Researcher: The target is a leucine rich repeat variant from Bifidobacterium adolescentis: MDWFTQVEALRRGGMPLADAVYSKERLVRAEAARHPDLTPRQERVLSRDPEPLVRALIAMRPGLDPDLADALSYDPDAHVLRAVAARLDLTDGQRARLARSEDAVVQSLIGRADAAAWLDGLPFAPEPAEGRKGLFR

The starting binder is a nanobody, numbered sequentially along its chain: DVQLQESGGGLVQAGGSLRLSCAASGSVLLNGIVGWWRQAPGKEREFVARIIFGFYTELADSVKGRFTISIDSAENTLALQMNRLKPEDTAVYYCFAFLAGKYWGQGTQVTVSS

Predicted structure:
Amino acid sequence: MDWFTQVEALRRGGMPLADAVYSKERLVRAEAARHPDLTPRQERVLSRDPEPLVRALIAMRPGLDPDLADALSYDPDAHVLRAVAARLDLTDGQRARLARSEDAVVQSLIGRADAAAWLDGLPFAPEPAEGRKGLFR
Amino acid sequence: DVQLQESGGGLVQAGGSLRLSCAASGSVLLNGIVGWWRQAPGKEREFVARIIFGFYTELADSVKGRFTISIDSAENTLALQMNRLKPEDTAVYYCFAFLAGKYWGQGTQVTVSS
């Protein structure tokens, strides 16, 4: 079964989430990282995924374990750092660490009080009403 | 069904630039995997660039530093900015989307003259 068939099955509830979390296909693991029913243990597993896409998706999750958000603030990948920088729950330590990034998007995001705009509309975030944000607002 | 329409192809001198656009319906641009593939005569279709879930970008090694992929939310378009074009970039460029299935556009010809 190819990866996009597995992604479709996961979206419809036809694939066990645990199978998706440990799939060999990075895009299936990415879909798992967006899933509303991930457990804290599964979030931790995916926060250490070899694929930056998967780690970035974990960094976007509402209510992410603060220890995981902090660990991800050290990530070498720009997309992961952008995801962390967009969080509304940044600590002063995390903000100072992100301020050292050379990524222009990270720099723009850490200077804003409402900096979750590029996360707006993602399927696992609350759907915005007339441009409003979910947990990142 | 997802419908994809490409535009912006044409003839350009080596070293020049072109901007391809792909009109897409609904939320496919932000909730799917969207991108560009190309096919030169006598060759198989090859990956050029994609955006995953509206934010995560990937480019083929052969185009890194020269091509940029983006979404224009106001126009509901996927764009491919192609700079420093080479004759080797000559191909039909196809818009691609995955959301509830795989979808391809009709293709747009890009010809780079030496």

How does it sit?

Modeller: All structures and outcomes here are computed, with no experimental check. The binder's CDR2 lays I52, F53, F55 and Y56 across a largely hydrophobic surface including target L27, P52, L53, L57, M60 and H79. Binder E58 forms a salt bridge with target R26, which also lies near the like-charged binder R50. In CDR3, F98 covers target W3, F4, V7 and E8.

Researcher: Should the G32Y variant bind worse than the starting design?

Modeller: Yes, it is predicted to be far worse. Binder G32, in CDR1, has no stable target contact, and the tyrosine variant cannot be placed reliably. The added bulk may crowd its neighbours.

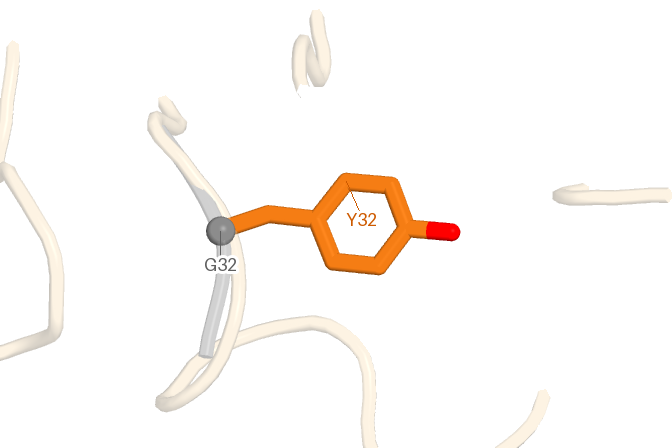
G32Y overlaid on the earlier pose, old residue gray and new orange, with no target residue (blue in these close-ups) near enough to draw. In every panel, a dashed line is a polar contact in that particular model; a bond that most other predictions lack is treated as absent in the text.

Researcher: Is binding preserved with L30R+G32Y+Y56F?

Modeller: No, predicted binding falls sharply. Binder L30 only grazes target L122, while Y56 rests against target P52, L53 and H79. No dependable pose emerges, and G32Y alone already has that effect, so we learn little about the other replacements.

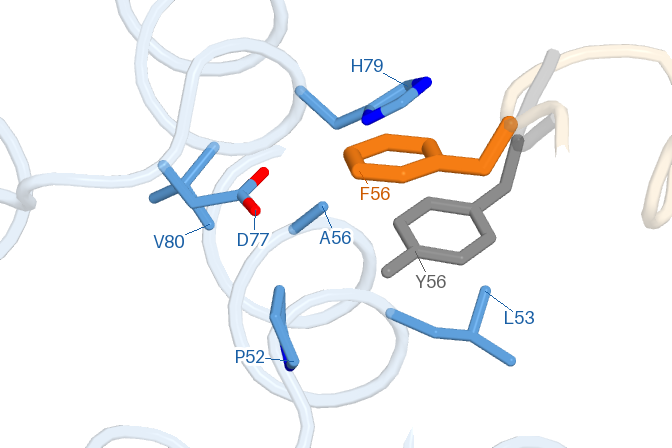
Y56F overlaid on the earlier pose, near target P52, L53 and H79.

Researcher: Suppose N31V+F98Y+A100Y were present. Would this be a poorer binder?

Modeller: Yes, a much poorer one in the prediction, with an uncertain placement. Binder N31 and A100 have only marginal contacts, but F98 lies against the target's first helix. An extra hydroxyl and a new ring there might fit badly.

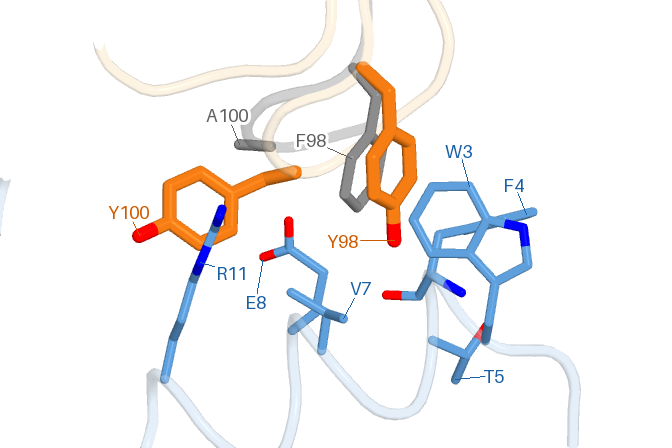
F98Y and A100Y overlaid on the earlier pose, beside target W3, F4, V7 and E8.

Researcher: How would you classify the effect of F55L+Y56D+F98Y?

Modeller: Predicted binding is greatly decreased, and no pose is convincing. Binder F55 normally reaches target L53, A56, L57, M60 and W118. Shrinking it while turning its neighbour into a carboxylate plausibly weakens the hydrophobic contact, though F98Y could contribute.

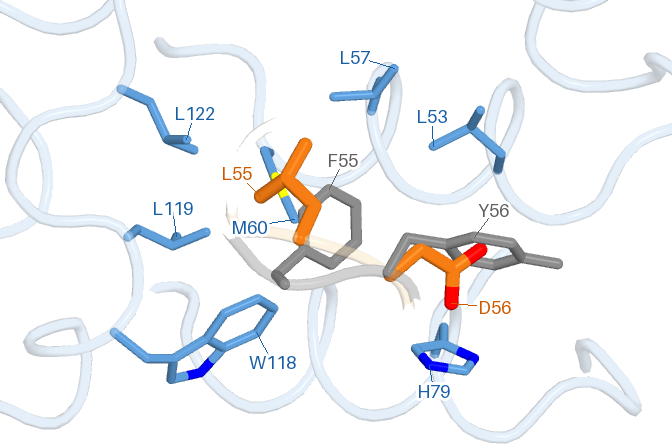
F55L and Y56D overlaid on the earlier pose, near target L53, L57, M60 and H79.

Researcher: Does R50Y+F53K+F55H gain or lose affinity?

Modeller: It loses much of its predicted affinity and has no settled position. The binder sheds a positive charge near target R26, but puts lysine where F53 meets target R34 and L57, and makes position 55 more polar. Those costs may outweigh any relief.

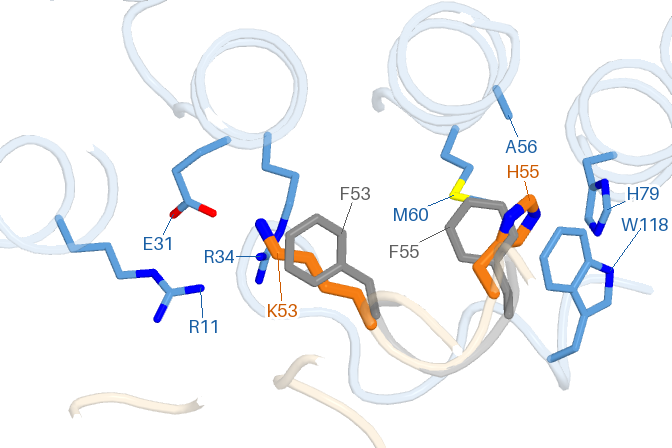
F55H and F53K overlaid on the earlier pose, near target R34, A56 and M60.

Researcher: Should we expect G32Y+Y56F+F98D to bind worse?

Modeller: No, it should bind better by the prediction, and it becomes the current lead. Binder F56 keeps the tyrosine's contacts, Y32 has no stable partner, and D98 merely brushes target W3. Binder L99 and A100 now meet target F4, while K102 leaves it and L99 loses its backbone hydrogen bond to target R11. Removing F98's ring may make room for Y32, but the contacts do not explain the gain.

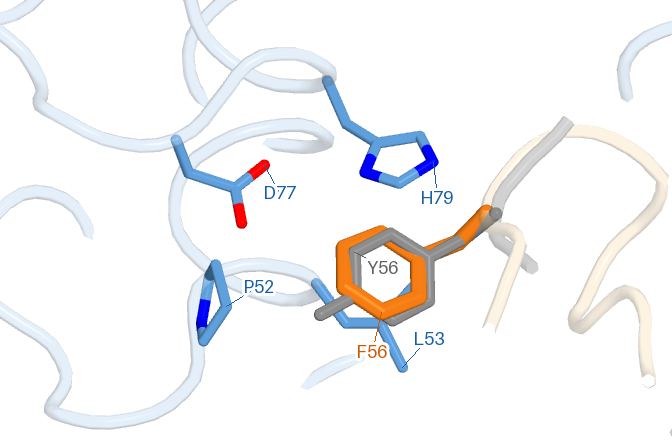
Y56F beside target P52, L53, D77 and H79.

Researcher: Does L30S+F53L+D98E preserve binding?

Modeller: No, the computed binding is much reduced, without a reliable pose. Binder L30 and D98 hardly touch the target, whereas F53 sits against target A30 and L57. Losing that ring is a plausible cause, though it is not isolated.

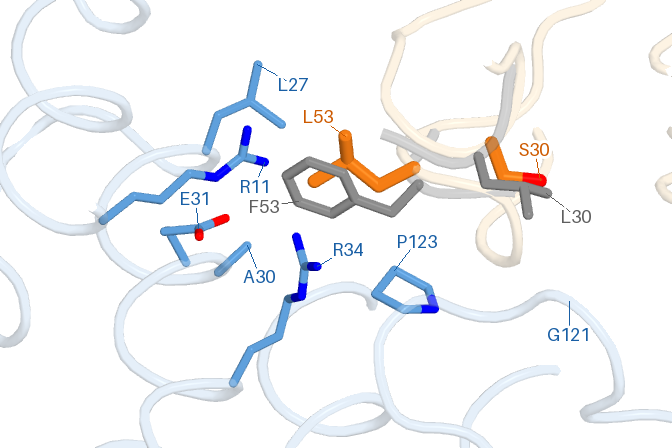
F53L and L30S overlaid on the earlier pose, near target A30, R34 and P123.

Researcher: Would F53L+L99S+A100G make a poorer binder?

Modeller: Yes, a far poorer one is predicted, with its position unresolved. Besides losing F53's ring, the binder trims both side chains touching target F4, probably giving up nonpolar contact in both loops.

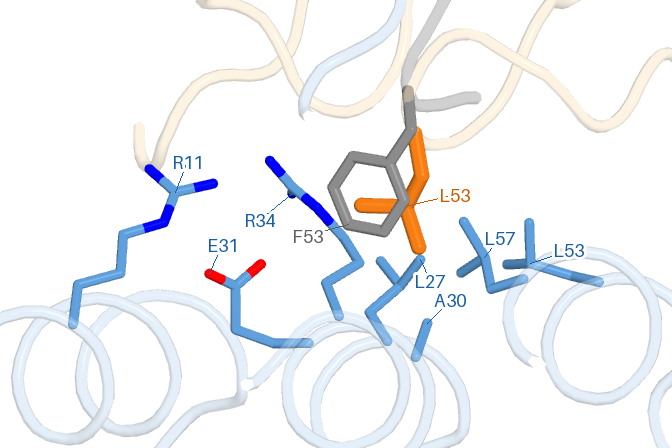
F53L overlaid on the earlier pose, near target A30, R34 and L57.

Researcher: Is binding increased, decreased or unchanged with I52Y?

Modeller: Greatly decreased, as modelled. Binder I52 nestles against target L53, and the tyrosine variant finds no trustworthy fit. The space probably suits a compact aliphatic side chain better than a long aromatic one.

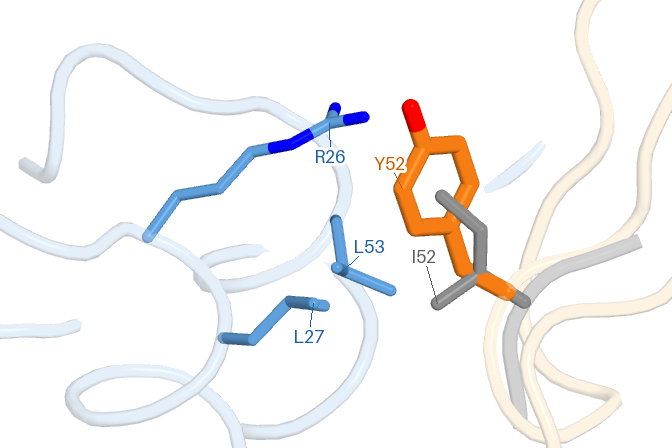
I52Y overlaid on the earlier pose, near target R26, L27 and L53.

Researcher: Does I52E+E58Q+D98E gain or lose affinity against the current lead?

Modeller: It is predicted to lose heavily, and its placement is uncertain. The binder puts a charge beside hydrophobic target L53, neutralises the salt-bridge partner of target R26, and lengthens the acid near target W3. Any of these could contribute.

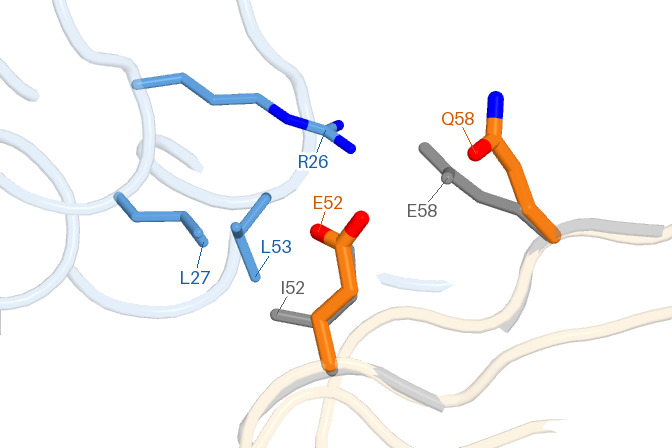
I52E and E58Q overlaid on the earlier pose, near target R26, L27 and L53.

Researcher: Should G54A+L99Q+A100R bind worse than the current lead?

Modeller: No, better binding is predicted, and it takes over as the current lead. Binder R100 keeps contact with target F4 and adds a salt bridge to target E8, a sensible use of arginine's long stem and charged tip. Binder A54 meets target P123, while Q99 only skims target W3 and F4. The gain belongs to the combination.

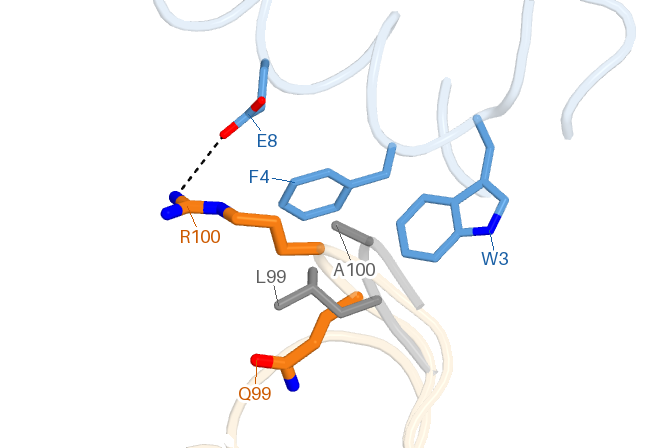
A100R and L99Q beside target W3, F4 and E8.

Researcher: Is binding preserved with Y32A?

Modeller: No, predicted binding is reduced. In the current lead, binder Y32 now lies against target W3, F4, V7 and R11 and hydrogen bonds to R11. Alanine only grazes W3, and a new contact between binder F53 and that tryptophan evidently does not compensate.

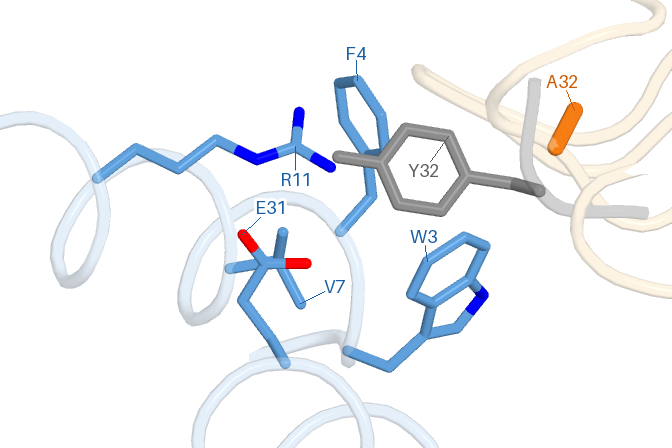
Y32A beside target W3, F4, V7 and R11.

Researcher: Suppose L30Y were present. Would the binder be poorer?

Modeller: No, it is modelled as a better one and becomes the current lead. Binder L30 touches target P123, but Y30 has no lasting target contact. Binder F53 picks up P123 as A54 loses it. The benefit may be indirect, and the contacts leave it unexplained.

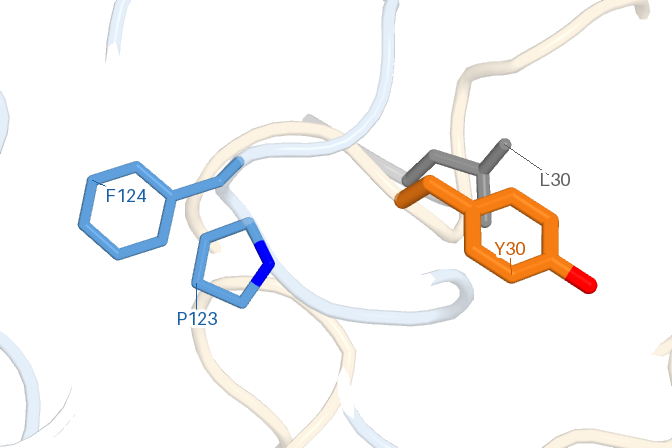
L30Y near target P123 and F124.

Researcher: How would you classify R100E?

Modeller: As a large decrease in predicted binding, with no credible pose. Binder R100 touches target F4 and pairs with target E8, so glutamate would likely turn attraction into repulsion.

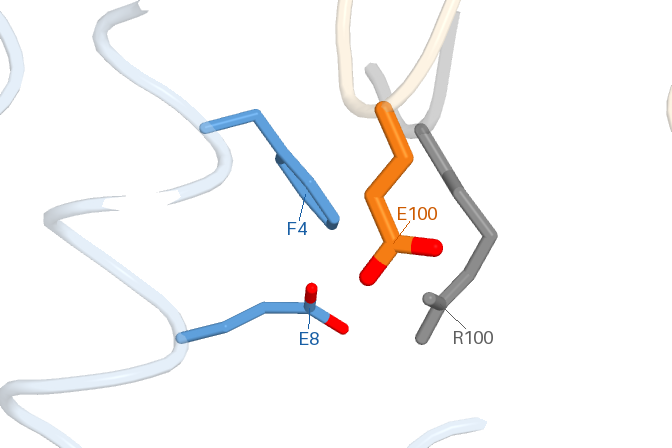
R100E overlaid on the earlier pose, beside target F4 and E8.

Researcher: Does Y32G+D98F+Q99F gain or lose affinity?

Modeller: Its computed affinity drops steeply, and the pose shifts. Binder F98 covers target W3, F4 and V7, where D98 touches only W3, but G32 and F99 hold no stable contacts. Binder R100 loses target F4 and E8. New contacts from binder N31 to target R11 and binder I33 to target W3 apparently fall short.

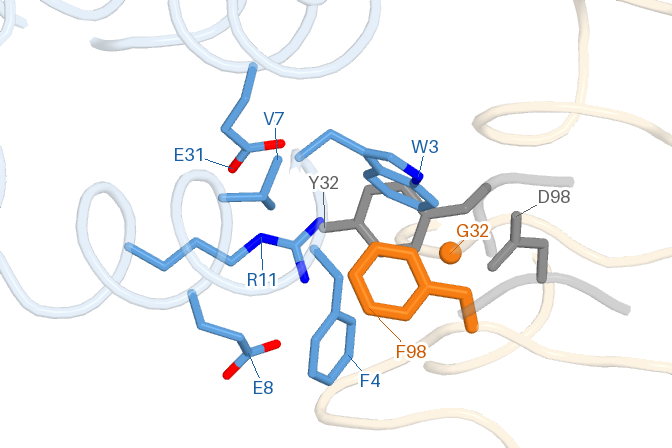
Y32G and D98F beside target W3, F4, V7, E8 and R11.

Researcher: Should Y32G+F56Y+D98F bind worse than the current lead?

Modeller: Yes, far worse in the prediction. Binder Y56 keeps the same partners and F98 meets target W3 and F4, but Y32's contacts vanish. The pose moves and R100 again loses its salt bridge, despite gains such as a hydrogen bond from binder N31 to target R34. Y32 and F98 seem to be alternative occupants of one patch, with Y32 better suited to R100.

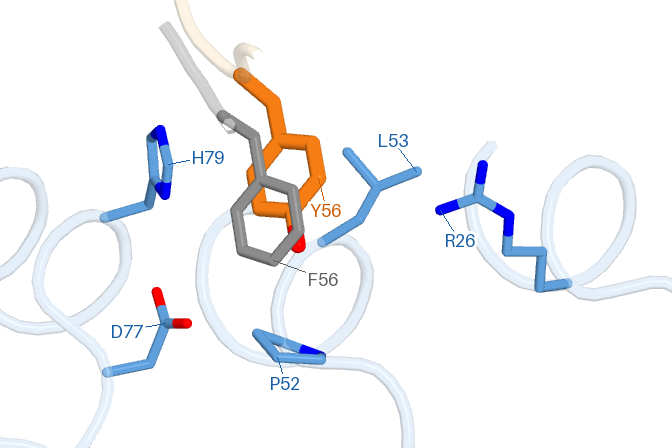
F56Y beside target P52, L53, D77 and H79.

Researcher: Which design is best overall?

Modeller: The one carrying L30Y+G32Y+G54A+Y56F+F98D+L99Q+A100R, with a confidently modelled interface and far better predicted binding than the start: DVQLQESGGGLVQAGGSLRLSCAASGSVLYNYIVGWWRQAPGKEREFVARIIFAFFTELADSVKGRFTISIDSAENTLALQMNRLKPEDTAVYYCFADQRGKYWGQGTQVTVSS

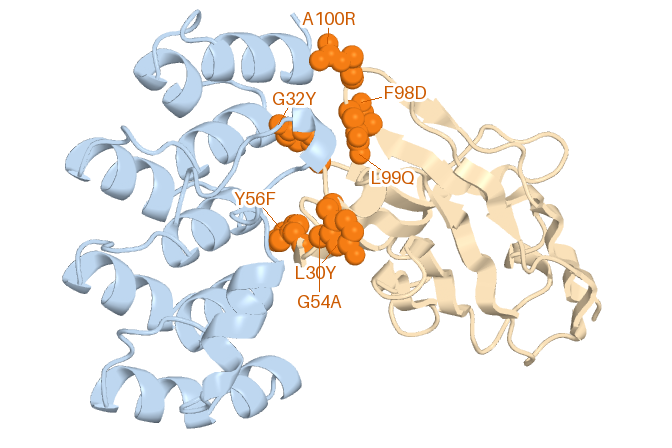
The final complex, target pale blue and binder pale orange, with side chains that differ from the start as orange spheres.

Researcher: What does this target want from a binder?

Modeller: The predictions favor a hydrophobic CDR2, with compact I52 against target L53 and rings at binder 53, 55 and 56 covering the surface around target L53, L57, M60 and H79. Binder T57 hydrogen bonds to target H79, and E58 pairs with target R26. Support for those rings and for E58 comes from contacts and combined replacements.

At the target's first helix, they favor binder Y32 over target W3, F4, V7 and R11, accompanied by small D98, and positive R100 facing target E8. Tyrosine at binder 30 helps for unclear reasons. They disfavor pairing Y32 with F98, shrinking Y32 once it is engaged, tyrosine at 52, an acid at 100, and combinations that make CDR2's hydrophobic side chains smaller or more polar.